Biochemist: The target is the ribonuclease E inhibitor RraB from Sphingomonas, possibly just one domain of it: MADNDWQQQVLMNEAVFSALTSNGEDLSDGRHVIHYFYDGDVNGLKEVLGNDGYVVSSTQASPGVIAEIFAVTDRNWSESEMKKMCDLANRFGAEYDGWEASMVRQGKQD

The starting binder is a nanobody, numbered sequentially along its chain: EVQLVESGGGLVQAGGSLRLSCVASGITLGNGSMAWYRQPPGNERDWVATIQKRRTDYADSVKGRFTVSRDNAKNTLYLQMNSLEPEDTATYYCWDFPFNIWGQGTLVTVSS

Predicted complex (target, then binder):
Amino acid sequence: MADNDWQQQVLMNEAVFSALTSNGEDLSDGRHVIHYFYDGDVNGLKEVLGNDGYVVSSTQASPGVIAEIFAVTDRNWSESEMKKMCDLANRFGAEYDGWEASMVRQGKQD
Amino acid sequence: EVQLVESGGGLVQAGGSLRLSCVASGITLGNGSMAWYRQPPGNERDWVATIQKRRTDYADSVKGRFTVSRDNAKNTLYLQMNSLEPEDTATYYCWDFPFNIWGQGTLVTVSS
């Protein structure tokens, strides 16, 4: 059952924000983002996402799309981005499996 | 201090099983991508398996024999290795995307 609910994704993103802030990250920083889509029209997703400025590639084993972008991952971005990702996933019959982002303040070597 | 520490390697006969652990310290693992790589003696580091959100992916050479999993309550990534073959002999490393860090490695030796 693939029914992408952007509001549920926004609620789930609170755990992502908690992980970022508990590791000392500032949400106002730009960071590397990876979005995951599975199944559906993989080629259609890649085309639209690529035209929207994402770096797209296929998942390795299961059918799917990885979409990467650099973004400021704050809560306003979360709302607009989840709407966009879920709408695209629904349009192409795919499942949106959320996003992850890099840490930019901890783990760095100076 | 952010570290990944692998353990569970050792000597095992072909056909045997081992379970590797990768324990994170100094961070709380979330649903961020993690992977296992291996470096056979005298060779380059090769990709083995990745856990990405709800999905897992495997190199063709290990499909059906290896399983990657994660226990966030224990801050630990696992690699269950079954039906081991001599070519699985390698130092196994875990890698974490959010911090882009590697563990120190754990040696697996599979004897015939």

How does it sit?

Structural biologist: All structures and binding outcomes here are predictions from modeled complexes, not measurements. In CDR1, binder Ser33 hydrogen-bonds to target Tyr36 and Glu100. CDR2 lies against the target's strands, with binder Arg54 forming salt bridges to Glu95 and Asp97, while binder Asp57 rests on the loop residues Gln60 and Ala61. In CDR3, binder Phe97 lies over target Ile34 and its neighbors, and binder Phe99 reaches Asn23, Met103 and Gln106.

Biochemist: What does Gln52Arg + Asp57Glu do in CDR2?

Structural biologist: The pair is favored by the calculation and becomes the working design. Gln52 only leaned on target Tyr36, whereas arginine also hydrogen-bonds to it and to Gln60. Glu57 adds hydrogen bonds to the target backbone at Gln60, Ala61 and Ser62. Longer side chains plausibly bring polar groups within reach, though neither substitution can be credited alone.

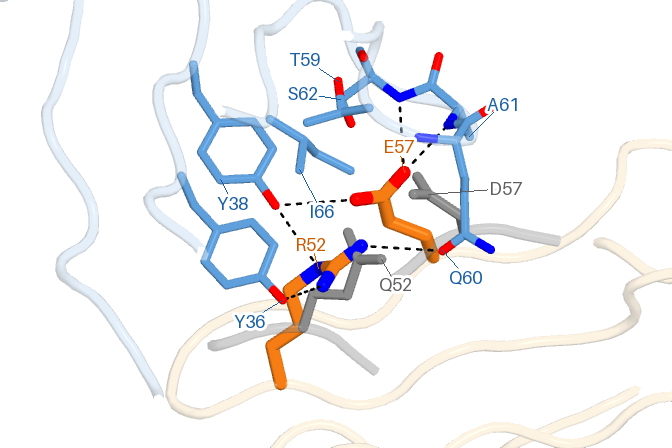
Gln52Arg + Asp57Glu near target Tyr36, Tyr38 and Gln60, with old side chains gray, new ones orange and target residues blue. These views use one predicted model apiece and draw its polar contacts as dashes; the text follows the consensus of the predictions, so the two can differ.

Biochemist: And Ser33His, in CDR1?

Structural biologist: It underperforms in silico. Histidine keeps the hydrogen bond to target Tyr36 and the backbone bond to Glu100, but loses serine's side-chain bond to Glu100. Binder Thr50 and Arg52 also lose their bonds to target Gln60, so the rigid ring may disturb neighboring contacts.

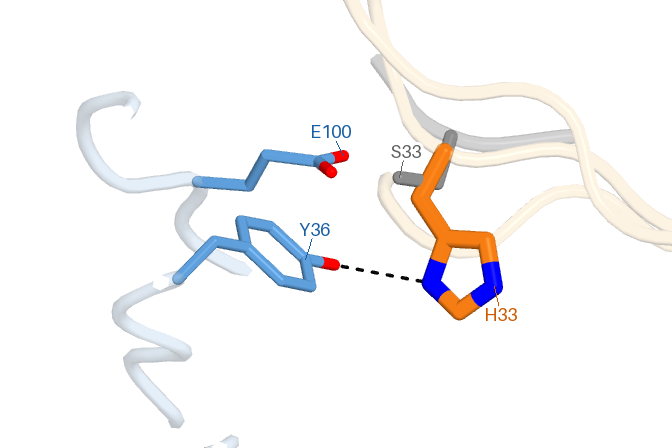
Ser33His beside target Tyr36 and Glu100.

Biochemist: What about Ile101Val, in CDR3?

Structural biologist: That is predicted to be neutral, and Ile101 stays. Neither side chain makes lasting contact with the target, so removing a methylene probably changes little.

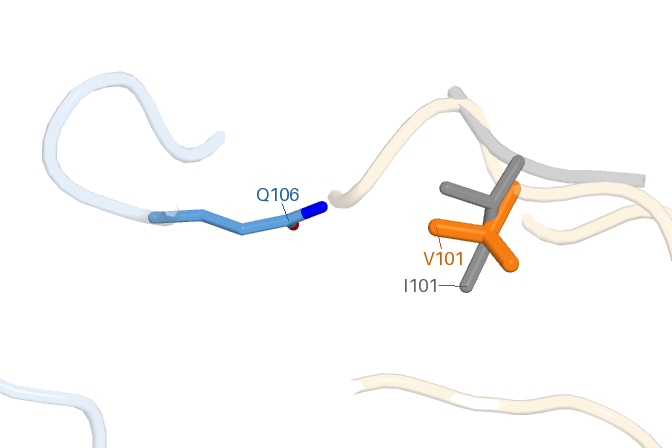
Ile101Val shown with target Gln106.

Biochemist: How does Ser33Leu fare?

Structural biologist: It is expected neither to help nor to hurt, so serine remains. Leucine gives up the side-chain hydrogen bonds to target Tyr36 and Glu100, but rests against Glu100 and keeps the backbone bond. Binder Arg52 trades target Gln60 for a salt bridge with Asp97. Gains and losses may cancel, and the hydroxyl appears replaceable.

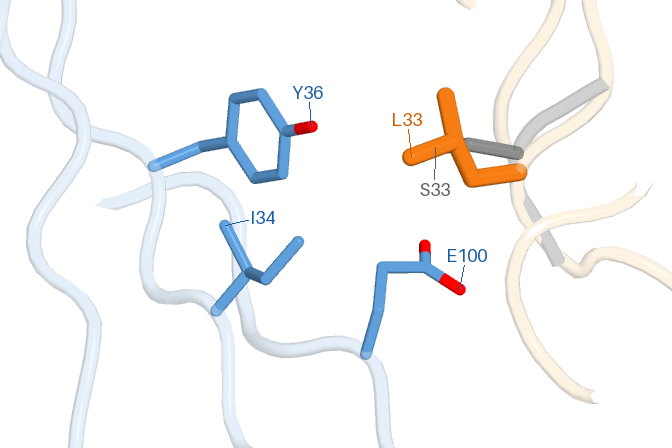
Ser33Leu among target Ile34, Tyr36 and Glu100.

Biochemist: What happens with Phe99Ser, in CDR3?

Structural biologist: Affinity is expected to stay about the same, and Phe99 is retained. The ring's contacts with target Asn23, Met103 and Gln106 give way to a backbone hydrogen bond with Gln106. That suggests the ring contributes little that cannot be replaced.

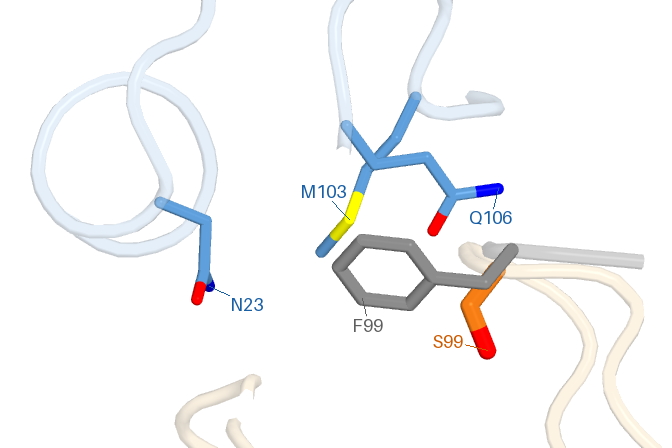
Phe99Ser near target Asn23, Met103 and Gln106.

Biochemist: And Glu57Phe?

Structural biologist: The calculation disfavors it. Phenylalanine cannot accept hydrogen bonds from the target's Gln60 to Ser62 backbone, and settles instead against Tyr36, Tyr38, Gly64 and Ile66. The binder shifts, and its Trp47, Thr50 and Arg52 lose contacts with target Gln60. Nonpolar contact seems a poor exchange for holding that loop.

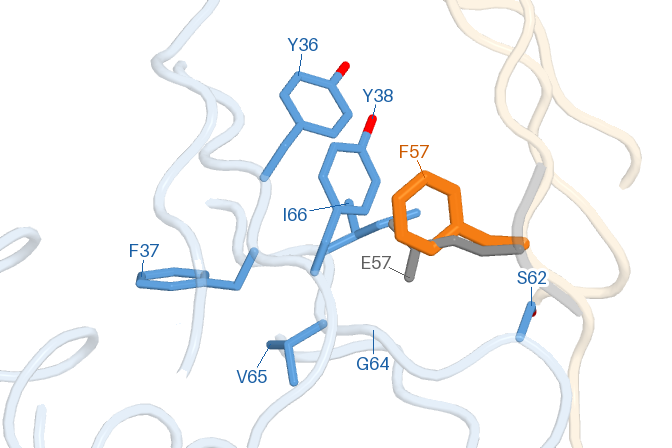
Glu57Phe near target Tyr36, Tyr38, Gly64 and Ile66, with the old binder overlaid on the new pose.

Biochemist: What does Pro98Lys do in CDR3?

Structural biologist: It is expected to reduce affinity. Like proline, lysine touches target Met103 and shares a backbone hydrogen bond with it. However, the binder moves, again losing contacts with target Gln60. A charged side chain may suit the methionine's surroundings poorly, though the local contacts do not explain the shift.

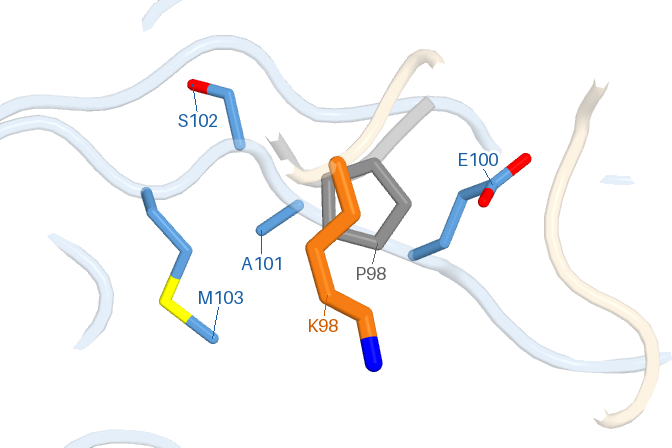
Pro98Lys beside target Ala101, Ser102 and Met103.

Biochemist: And Pro98Leu?

Structural biologist: Leucine outperforms proline in silico and joins the working design. It stays against target Met103, although the backbone hydrogen bond drops out. Elsewhere, binder Trp47 gains contact with target Ala61, and binder Arg52 with Tyr38. A branched hydrocarbon next to methionine is a reasonable match, but the benefit could also come from these wider adjustments.

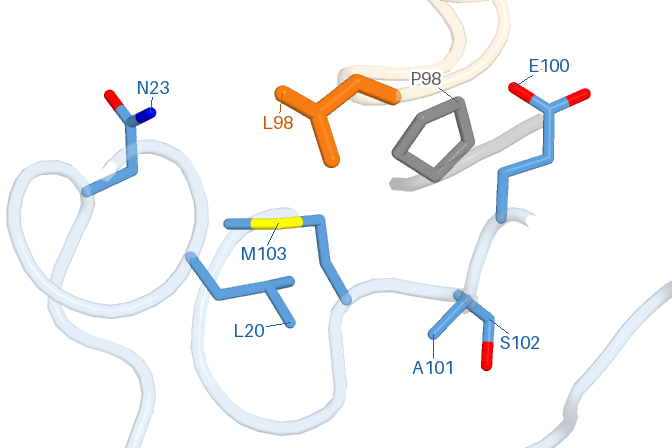
Pro98Leu near target Leu20, Asn23 and Met103.

Biochemist: The next round has Ser33Asn + Phe99Thr. What comes of it?

Structural biologist: It is predicted to be strongly deleterious. Binder Ser33 had bonded to target Glu100, and Phe99 had touched Asn23 and Gln106. The variant cannot be placed reliably on the target, so there are no new contacts to interpret, and neither substitution can be singled out.

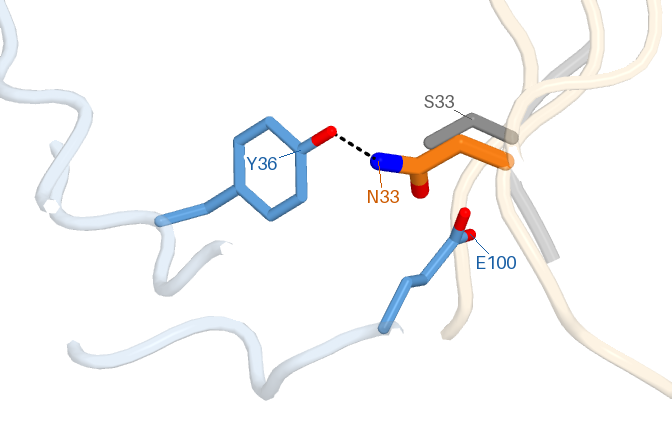
Ser33Asn shown with target Tyr36 and Glu100.

Biochemist: What about Arg55Lys, in CDR2?

Structural biologist: It is expected to hurt a great deal. Arginine lay against target Tyr38, Glu95 and Asp97, with salt bridges to Asp39 and Glu95. Lysine keeps Tyr38, the Asp39 bridge and a backbone bond to Asp97, but loses Glu95 and the packing against Asp97. Positive charge is evidently not enough, and arginine's flat end may fit this surface better.

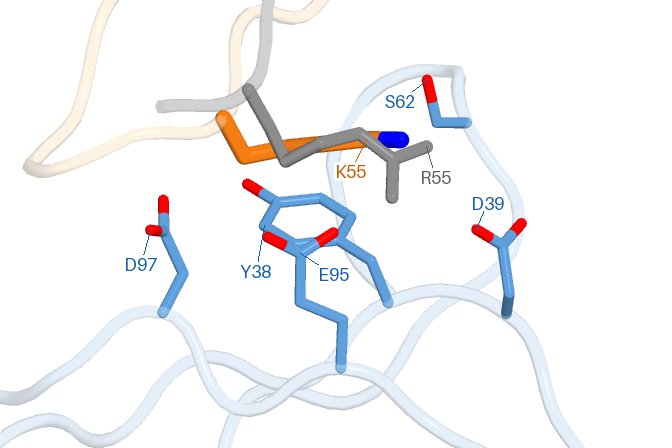
Arg55Lys among target Tyr38, Asp39, Glu95 and Asp97.

Biochemist: How does Asn31Val do in CDR1?

Structural biologist: It is expected to enhance affinity and is carried forward. Asparagine had no stable partner, whereas valine meets Val16 and Ala19 on a target helix. Covering that nonpolar surface is the likely benefit, and binder Arg52 also picks up a salt bridge with target Glu100.

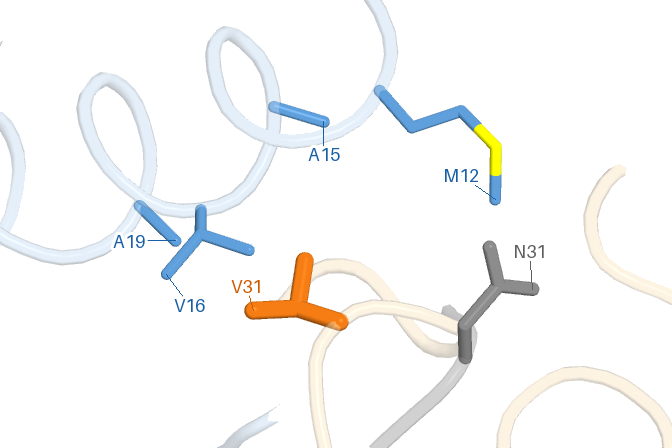
Asn31Val facing target Met12, Ala15, Val16 and Ala19.

Biochemist: And Glu57Arg?

Structural biologist: This one is heavily disfavored by the calculation. Glutamate was hydrogen-bonded to target Tyr38 and the backbone from Gln60 to Ser62, and with arginine no trustworthy binding arrangement emerges. Presumably a longer, positively charged donor cannot replace an acceptor there.

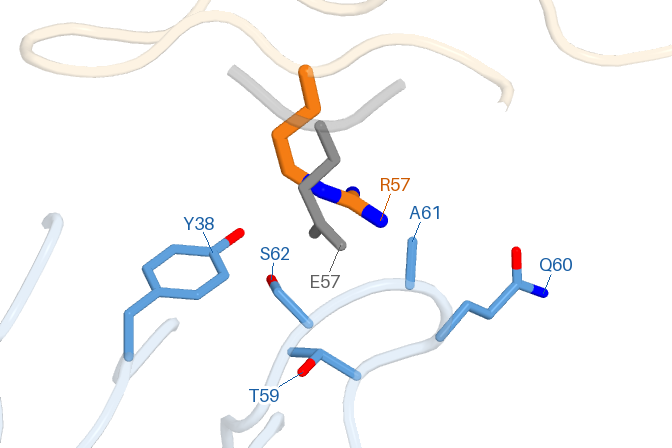
Glu57Arg near target Tyr38, Gln60, Ala61 and Ser62.

Biochemist: What does Gly32Phe do in CDR1?

Structural biologist: It is predicted to be beneficial and enters the working design. Glycine only grazed target Glu100, while phenylalanine lies against Val16, Ala19 and Glu100, taking over the Ala19 contact from binder Val31. The ring probably fills empty space between the target's helix and strand.

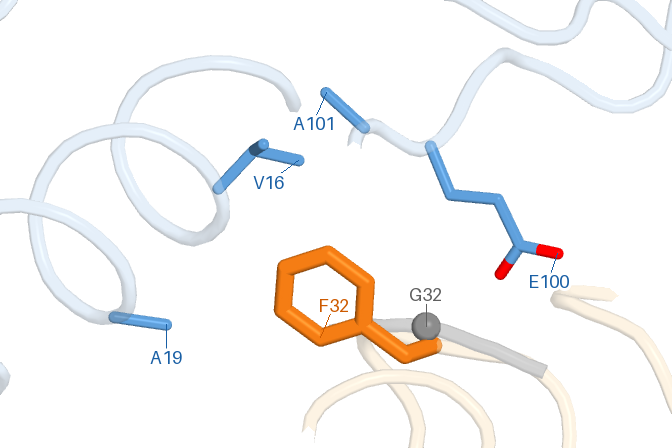
Gly32Phe beside target Val16, Ala19 and Glu100.

Biochemist: What about Leu98Ser?

Structural biologist: Serine underperforms in silico. It hydrogen-bonds to the target backbone at Ala101 and Met103, but leucine's packing against Met103 is gone. Although binder Phe32 now touches that methionine, the polar bonds apparently do not make up for the missing hydrophobic side chain.

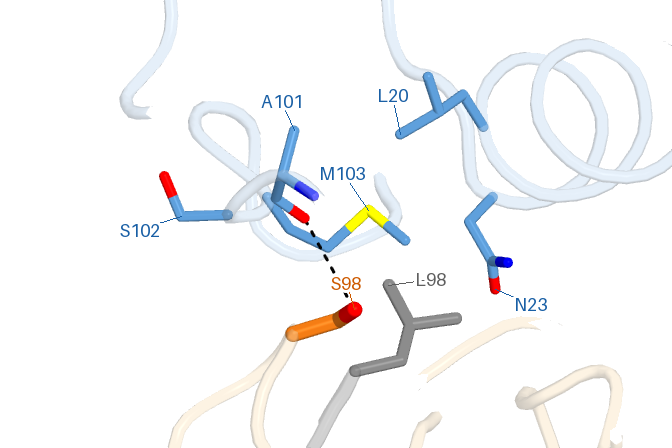
Leu98Ser near target Ala101, Ser102 and Met103.

Biochemist: And Arg55His?

Structural biologist: The prediction is neutral, so arginine stays. Histidine loses the salt bridges to target Asp39 and Glu95, yet keeps the packing on Tyr38 and Asp97 and the backbone bond to Asp97. The bridges therefore look dispensable. Arginine and histidine share a flat group and the Asp97 packing that lysine lacked, which may be what matters, though lysine was tried in an earlier working design.

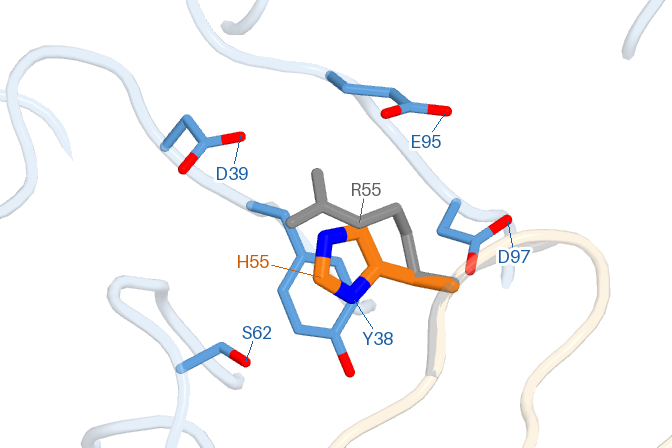
Arg55His among target Tyr38, Asp39, Glu95 and Asp97.

Biochemist: How does Arg52Tyr fare?

Structural biologist: It is expected to reduce affinity sharply. Arginine hydrogen-bonded to target Tyr36, Tyr38 and Gln60 while lying against the tyrosines. The new ring merely rests on Tyr36. It probably cannot reproduce the spread of donors that ties the target's strand and loop to the binder.

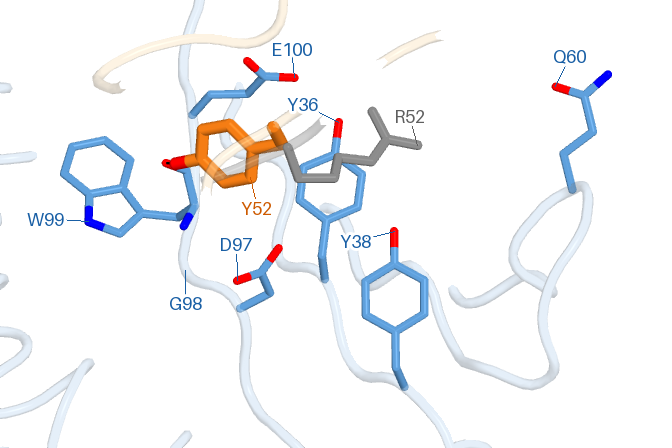
Arg52Tyr near target Tyr36, Tyr38 and Gln60.

Biochemist: And Arg52Tyr + Leu98Phe?

Structural biologist: The pair also underperforms badly in silico. Tyr52 touches target Tyr36 and Glu100 and bonds to the Trp99 backbone, but arginine's hydrogen bonds are still missing. Phe98 extends beyond target Met103 to Leu20, Asn23 and Ser102, without rescuing the design. Since Arg52Tyr alone is predicted to be so costly, Phe98 itself cannot be judged.

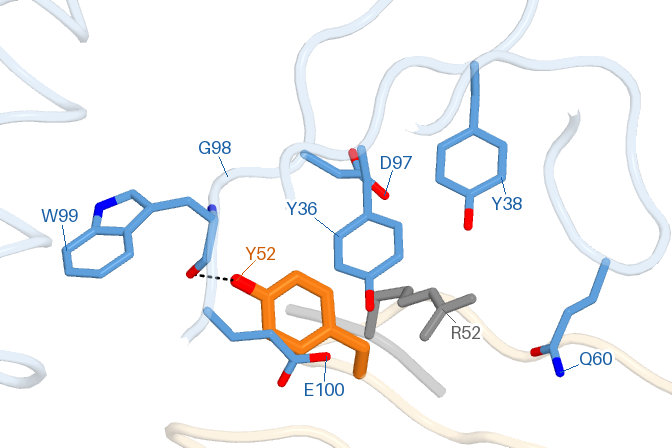
Arg52Tyr in the paired variant, near target Tyr36, Trp99 and Glu100.

Biochemist: What happens with Arg54Leu, in CDR2?

Structural biologist: The calculation strongly disfavors it. Leucine keeps the backbone bond to target Asp97 and rests against that residue, but loses the salt bridge to Glu95. Binder Thr50 and Arg52 also let go of target Gln60. A hydrocarbon likely leaves this acidic patch without a suitable partner.

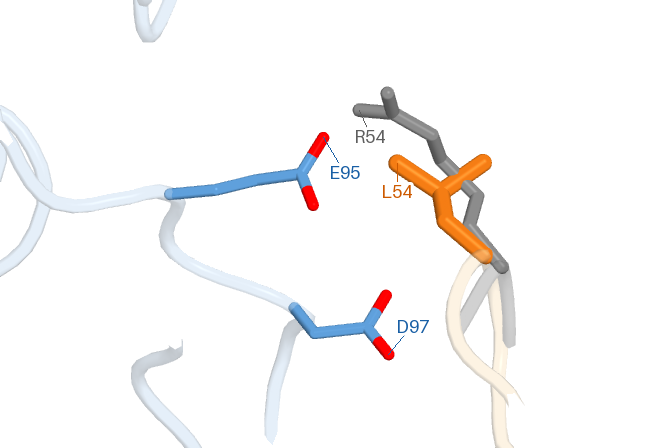
Arg54Leu beside target Glu95 and Asp97.

Biochemist: Which design comes out best overall?

Structural biologist: The one carrying Asn31Val + Gly32Phe + Gln52Arg + Asp57Glu + Pro98Leu. It far outperforms the starting nanobody in silico, with a confidently modeled interface.

Its sequence is: EVQLVESGGGLVQAGGSLRLSCVASGITLGVFSMAWYRQPPGNERDWVATIRKRRTEYADSVKGRFTVSRDNAKNTLYLQMNSLEPEDTATYYCWDFLFNIWGQGTLVTVSS

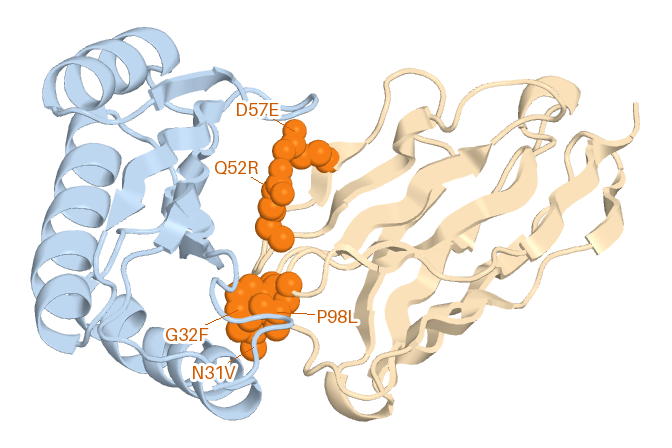
The whole final complex, with the target pale blue, the binder pale orange and side chains that differ from the start as orange spheres.

Biochemist: So what does this target want from a binder?

Structural biologist: The predictions favor a polar CDR2 accompanied by hydrophobic contacts from CDR1 and CDR3. In CDR2, they favor Arg52 bonding to target Tyr36, Tyr38 and Gln60, Glu57 accepting bonds from the Gln60 to Ser62 backbone, and Arg54 paired with Glu95. Binder position 55 accepts arginine or histidine against target Tyr38 and Asp97. Nonpolar side chains are favored at binder positions 31 and 32, valine and phenylalanine covering the helix around target Val16, and at 98, leucine against target Met103. Binder positions 33, 99 and 101 tolerate leucine, serine and valine respectively, without predicted gain.

The predictions argue against tyrosine at binder position 52, leucine at 54, lysine at 55, phenylalanine or arginine at 57, lysine or serine at 98, histidine at 33, and the combination Ser33Asn + Phe99Thr.